Scientist: A histidine on a target loop sits between two helices of this 85-residue minibinder. The target is a translation initiation inhibitor.

Target sequence: MKREIIRVEPLSNWLERFKAPTSVVTRHGDTIYVSGLPPFDPVTGEVVHAPLERQTELVLEQLKLCVETAGSSLDNMLKCNVYCTSVEQFATVNAIYARYFPKDPLARIFVCVPAWPGHFDIEIDCIAAV

Starting binder: GKKIRKELKKEFDKEYKKLRKVAKKLGVEKKFDEYWKLYEKEFKRILKNPEFTDEIVEKAKKRKLRYARDAIKDETKKKKRRKKQ

Structure prediction before any mutation:
């Protein structure tokens, strides 16, 4: 069985601007894989200039859109990988993240990377069940 | 330490003056000031927290300054697009 490519608009169109060899969502059987994406402005589609709190909300709303488009939900997510640019961001990200997963939180890792090729501090990818 | 944090703040503030002159020449100083308030607020929060190492604070300074420079570029591109329409 080959992986299925699932486009999630408008995110798929916006991601194509980077010309990265990346699908927003892939599915194999009952398992969904969601790419980490920059925090896009939902009106303009440009990567935001925004405080960390807003960036975090945007990437989590993008995950929600992706899993729902693929036939899943926040409640069926299994694993998140959180990628930030510094450990000082952990408390802020956790406070917002907890709003989306208030009960029985998923498996997770927090990883610091040196930088993104842009002016944002966070991406989150995930694995979900259908 | 305290001395390093003061110097990092001084360097950050000096960069505002430099970047604002560039933004003014490009006609985007009002939007730049909005983004600067954002990045300054975030940097000050990090700068004031004694639990963070000086290395974390220094890296945050460099990162916020890079974002501020990117904001000038982004606003300049928007301005040129509107002028050509």
């Amino acid at each position: 069985m080959k992986r299925e490519i699932i486009r999630v608009e408008p995110l798929s169109n916006w991601l194509e601007r980077f010309k990265a060899p990346t699908s927003v969502v892939t599915r194999h059987g009952d398992t969904i894989y969601v790419s980490g994406l920059p925090p896009f402005d939902p009106v303009t589609g440009e990567v935001v200039h925004a405080p960390l709190e807003r960036q975090t909300e945007l990437v989590l709303e993008q995950l929600k859109l992706c899993v729902e488009t693929a036939g899943s939900s926040l409640d069926n997510m299994l694993k998140c990988n959180v990628y930030c640019t510094s450990v000082e961001q952990f408390a802020t990200v956790n406070a917002i993240y907890a709003r989306y997963f208030p009960k029985d939180p998923l498996a997770r890792i927090f990883v610091c990377v040196p930088a993104w090729p842009g002016h944002f501090d966070i991406e989150i990818d995930c694995i979900a069940a259908v | 330490g305290k001395k390093i944090r003061k110097e990092l703040k001084k360097e950050f503030d000096k960069e505002y003056k430099k970047l604002r002159k560039v933004a003014k020449k490009l006609g985007v100083e009002k939007k730049f000031d909005e983004y600067w308030k954002l990045y300054e607020k975030e940097f000050k929060r990090i700068l004031k927290n004694p639990e963070f190492t000086d290395e974390i604070v220094e890296k945050a300074k460099k990162r916020k300054l890079r974002y501020a420079r990117d904001a000038i570029k982004d606003e300049t591109k928007k301005k040129k697009r509107r002028k050509k329409q």

Colleague: That is the target's H49. All structures and outcomes here come from computational prediction, not from an assay.

Scientist: What does R to Y at position 45, in the binder's second helix, do?

Colleague: R45 forms a salt bridge with target E88. The edit is predicted to weaken binding greatly. No reliable pose emerges, perhaps because a bulky, neutral ring cannot replace that charge pair.

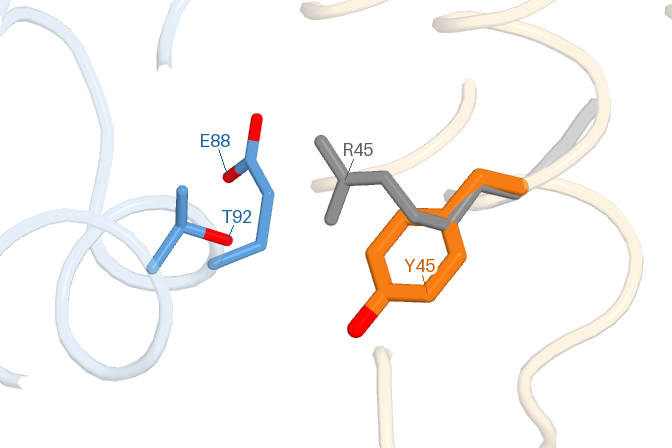
R to Y at position 45, with the old side chain gray, the new one orange, and target E88 and T92 blue. These views use one predicted model apiece and draw its polar contacts as dashes; the text goes by what most predictions agree on, which may be fewer bonds.

Scientist: And R to A at position 66, in the third helix?

Colleague: R66 hydrogen-bonds to the backbone of target G118. Predicted binding weakens. Alanine makes no lasting contact, probably lacking both reach and a side-chain donor.

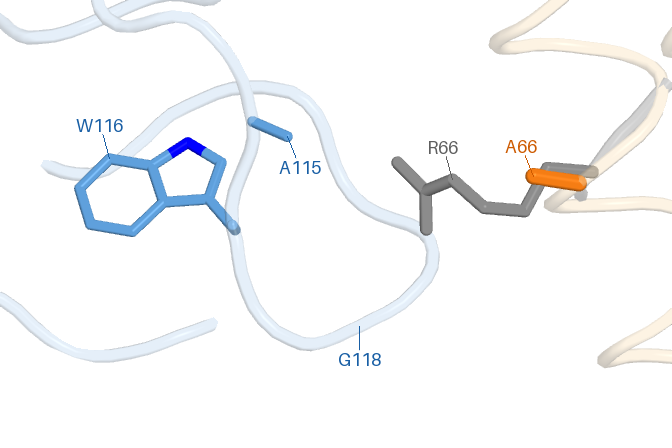
R to A at position 66, near target A115, W116 and G118.

Scientist: R to H at position 45?

Colleague: Replacing the partner of target E88 this way is predicted to weaken binding. Histidine, shorter and mostly neutral, finds no steady contact, and binder E42 and I56 lose some packing. Arginine's length and charge seem useful here.

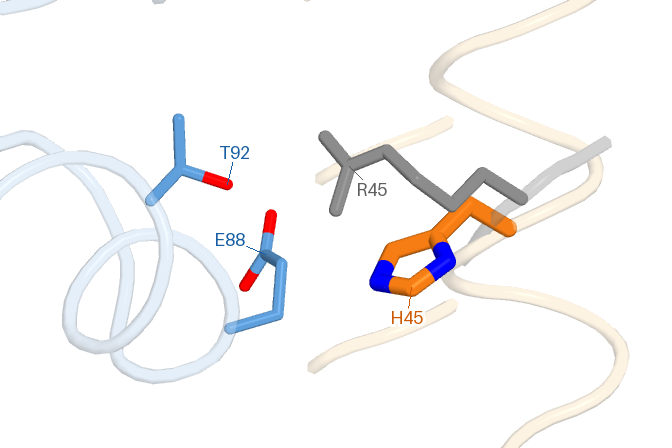
R to H at position 45, near target E88 and T92.

Scientist: What about A to S at position 60?

Colleague: A60, in the third helix, has no stable target contact. Serine is predicted to strengthen binding greatly, making this variant the running best. It only grazes target E88, but the second helix changes partners: binder Y35 trades target H49 for A50 and P51, L38 trades target A50 for E53, and Y39 loses its hydrogen bond to H49. The benefit may come from that resettling.

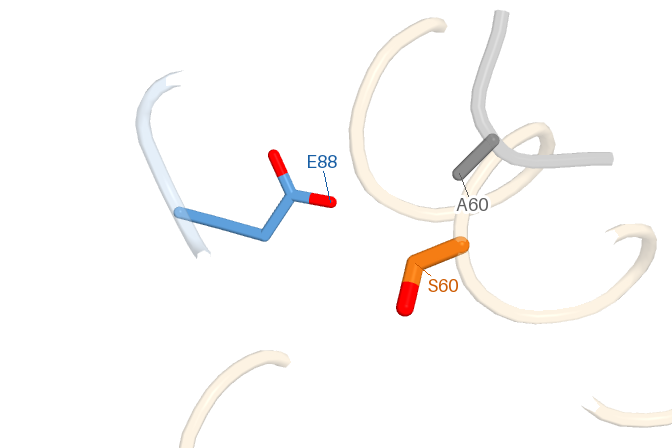
A to S at position 60, beside target E88.

Scientist: Y to H at position 67, D to L at 70 and A to S at 71?

Colleague: In the running best, Y67 lies against target H49, H119 and D121, hydrogen-bonding to the last. D70 rests on H49, and A71 brushes it. Together the edits are predicted to strengthen binding, and all join S60 in the running best. H67 touches H49 and hydrogen-bonds to target Q55, D121 and the backbones of A50 and H119. L70 and S71 contact H49 much as their predecessors do. Histidine's compact ring, able to donate and accept, may suit this polar pocket, though no edit can be credited alone.

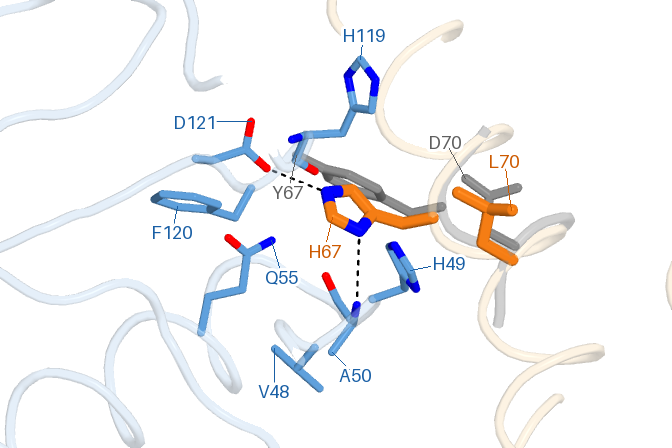
Y to H at position 67 and D to L at 70, near target H49, Q55, H119 and D121.

Scientist: Y to F at position 39?

Colleague: Y39 lies against target A50 and P51. Removing its hydroxyl is predicted to weaken binding sharply, leaving no dependable pose. Those packing contacts do not explain so large an effect.

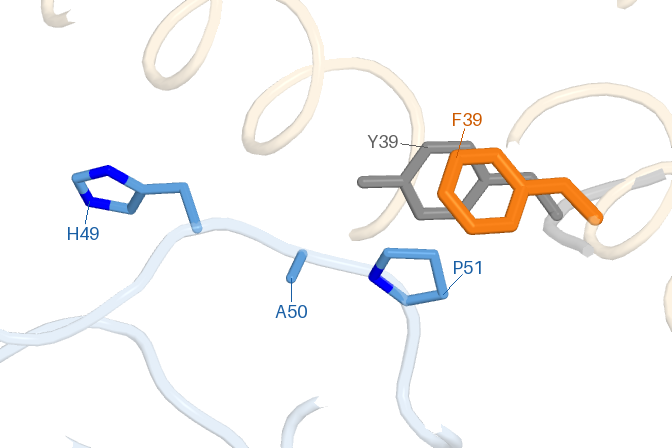
Y to F at position 39, overlaid on the earlier pose beside target H49, A50 and P51.

Scientist: R to N at position 66, H to Q at 67 and D to L at 74?

Colleague: R66 now hydrogen-bonds to target H119, H67 holds its polar network, and D74 hydrogen-bonds to target H49. Modelled binding weakens greatly. N66 only skims H119, and Q67 keeps the backbone bonds but loses Q55 and D121. L74 and binder K77 pick up target E46, apparently too little to offset the lost bonds.

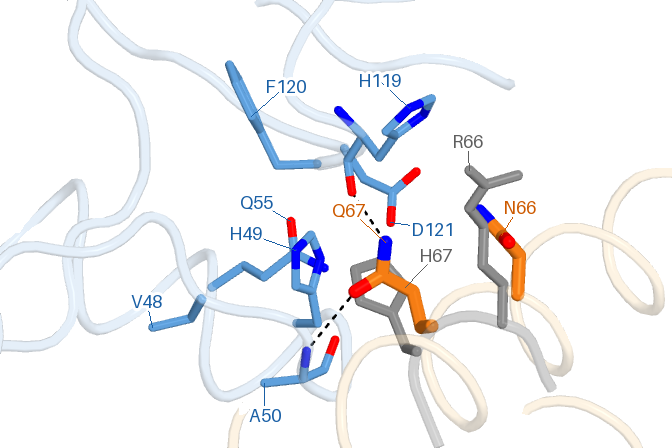
H to Q at position 67 and R to N at 66, near target H49, Q55, H119 and D121.

Scientist: How does E to F at position 42 fare?

Colleague: E42, in the second helix, sits near the like-charged target E53. Phenylalanine is predicted to weaken binding severely, with no convincing pose. Its bulk may cost more than removing the repulsion saves.

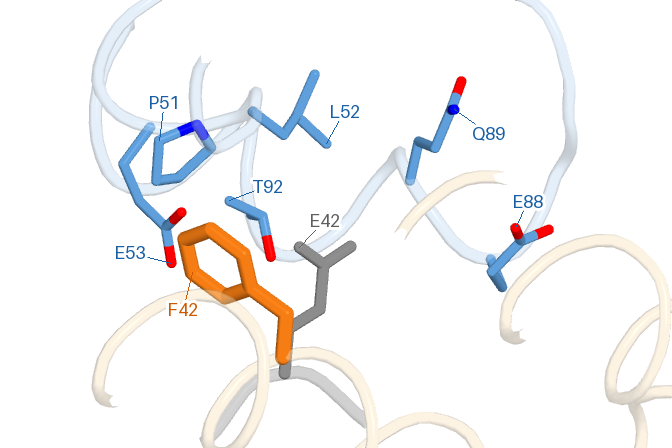
E to F at position 42, overlaid on the earlier pose near target P51, L52 and E53.

Scientist: And that edit with L to A at position 38 and D to A at 74?

Colleague: L38 rests against target P51 and E53, with E42 near E53 and D74 bonded to H49. This combination is also predicted to weaken binding greatly. The pose is again uncertain, so trimming these side chains does not appear to rescue phenylalanine.

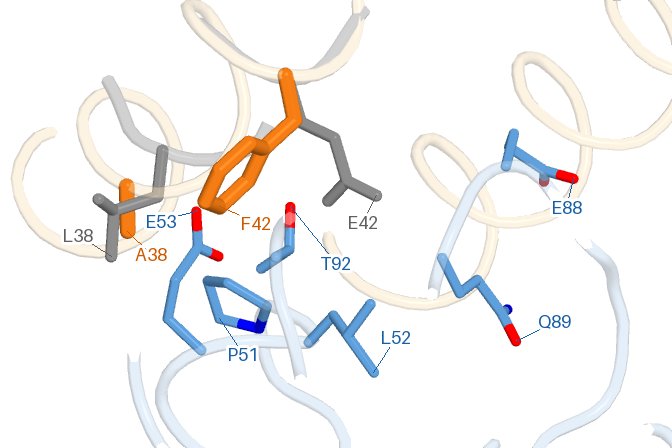
E to F at position 42 and L to A at 38, overlaid on the earlier pose near target P51 and E53.

Scientist: L to E at position 38, F to W at 52 and S to M at 71?

Colleague: L38 covers target P51 and E53, the binder's loop residue F52 covers target V87 and E88, and S71 brushes H49. The prediction is much weaker binding. W52 and M71 keep similar contacts, but binder R45 and H67 each lose a bond to the target backbone. E38 still meets P51 while placing negative charge near E53, one plausible contributor.

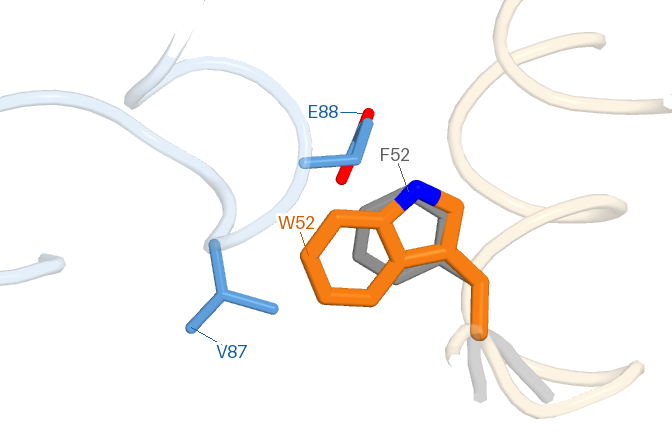
F to W at position 52, beside target V87 and E88.

Scientist: What about F to L at position 52 alone?

Colleague: Exchanging the ring that covers target V87 and E88 is predicted to weaken binding markedly. Leucine holds no steady contact, the pose shifts, and binder Y35 and Y39 leave target A50. The ring probably helps anchor the binder's orientation.

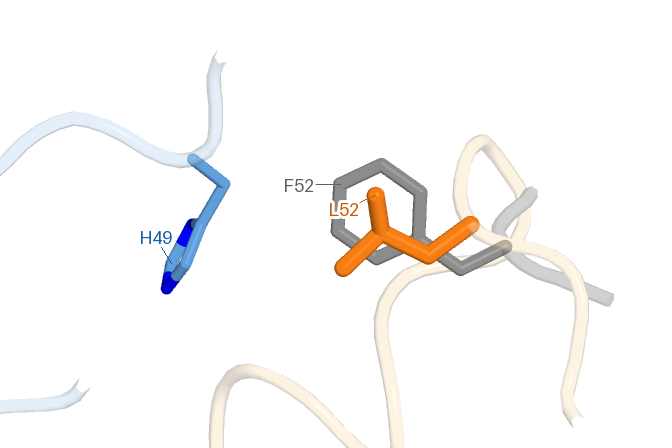
F to L at position 52, with the old binder overlaid on the new pose and target H49 drawn.

Scientist: L to I at position 38, R to M at 63 and R to P at 66?

Colleague: L38 touches target P51 and E53, R63 forms salt bridges with target E88 and D121, and R66 bonds to H119. Expected binding weakens drastically, and no trustworthy pose remains. Lost charge pairing and a proline within a helix are both plausible causes.

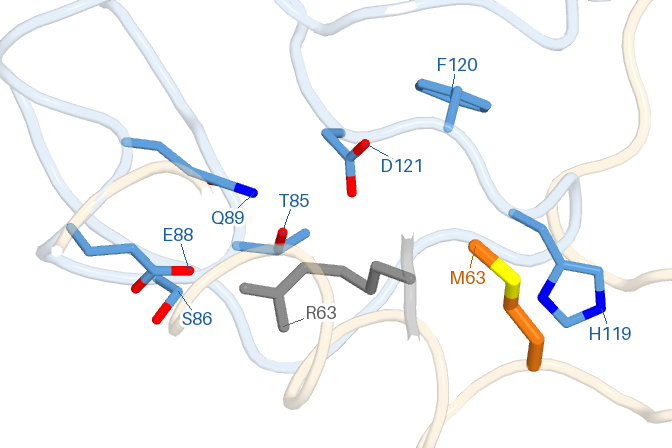
R to M at position 63, overlaid on the earlier pose near target E88 and D121.

Scientist: S to L at position 71?

Colleague: S71 has only a glancing contact with target H49. Leucine is predicted to weaken binding. It touches H49 just as lightly, while binder H67 loses target Q55 and R45 loses target T92. Extra bulk may nudge the interface.

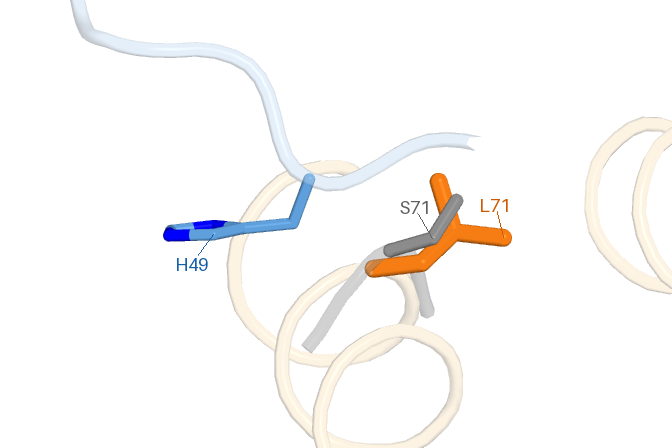
S to L at position 71, beside target H49.

Scientist: L to K at position 38, R to K at 63 and L to H at 70?

Colleague: L38 meets target P51 and E53, R63 bridges E88 and D121, and L70 rests on H49. These edits are predicted to weaken binding greatly, with no clear placement of the binder. Lysine may span two carboxylates less well than arginine, but its effect is not isolated.

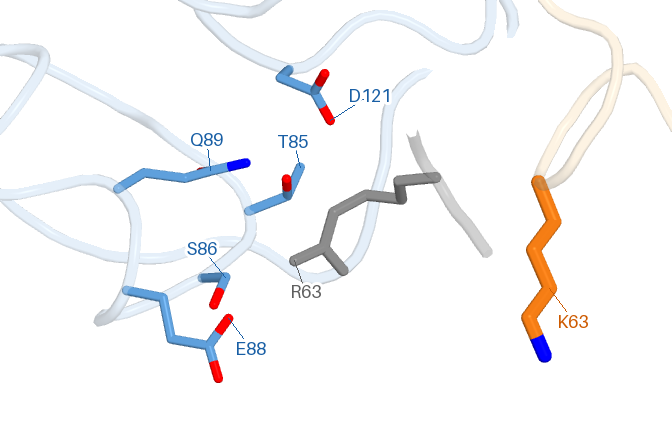
R to K at position 63, near target T85, E88 and D121.

Scientist: R to A at position 63, L to H at 70 and S to L at 71?

Colleague: R63 pairs with target E88 and D121, while L70 and S71 adjoin H49. Computed binding weakens sharply. H70 and L71 keep similar contacts, but A63 has no steady partner. The missing salt bridges probably add to the cost of L71.

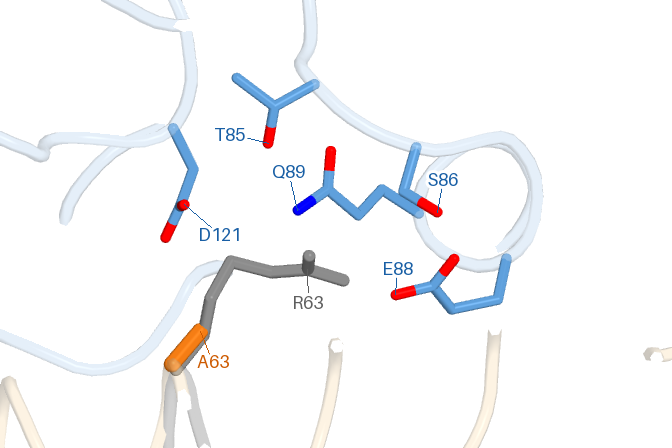
R to A at position 63, near target T85, E88 and D121.

Scientist: And S to V at position 71?

Colleague: S71 just skims target H49. Valine is predicted to weaken binding greatly. It packs against H49, and binder Y39 gains a bond to that residue's backbone, but R66 loses its bond to target H119, and H67 those to target A50 and Q55. The branched side chain may disturb this network.

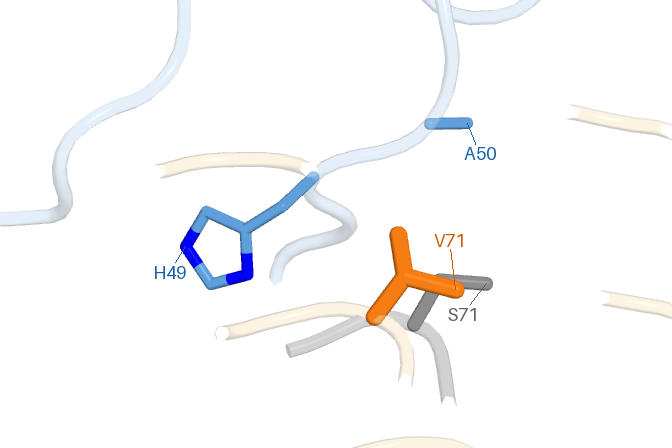
S to V at position 71, beside target H49 and A50.

Scientist: Which design is best overall?

Colleague: The variant carrying S60, H67, L70 and S71, predicted to bind much more strongly than the start: GKKIRKELKKEFDKEYKKLRKVAKKLGVEKKFDEYWKLYEKEFKRILKNPEFTDEIVEKSKKRKLRHARLSIKDETKKKKRRKKQ

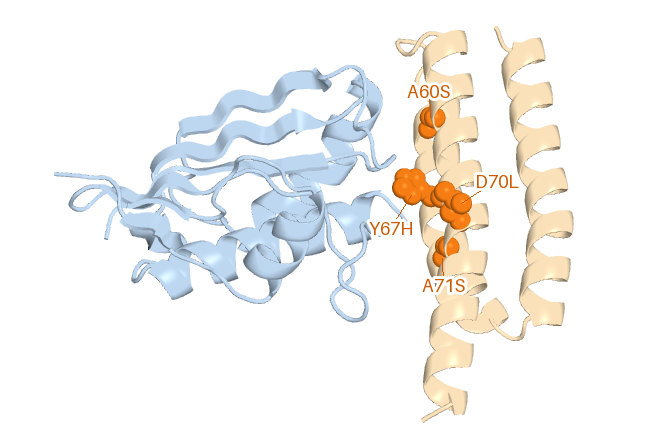
The final complex, with the target pale blue, the binder pale orange and changed side chains as orange spheres.

Scientist: So what does this target want from a binder?

Colleague: The predictions favor arginine at binder position 63, between target E88 and D121, at 45, reaching target T92 and the E88 backbone, and at 66, against target H119. They favor histidine at 67 in the polar pocket, alongside L70 and D74 on target H49, and small serines at 60 and 71. For packing, they keep F52 over target V87 and E88, and Y35, L38 and Y39 around target P51. They argue against aromatic rings at 42 or 45, larger hydrophobic side chains at 71, and removing the ring at 52 or the hydroxyl at 39.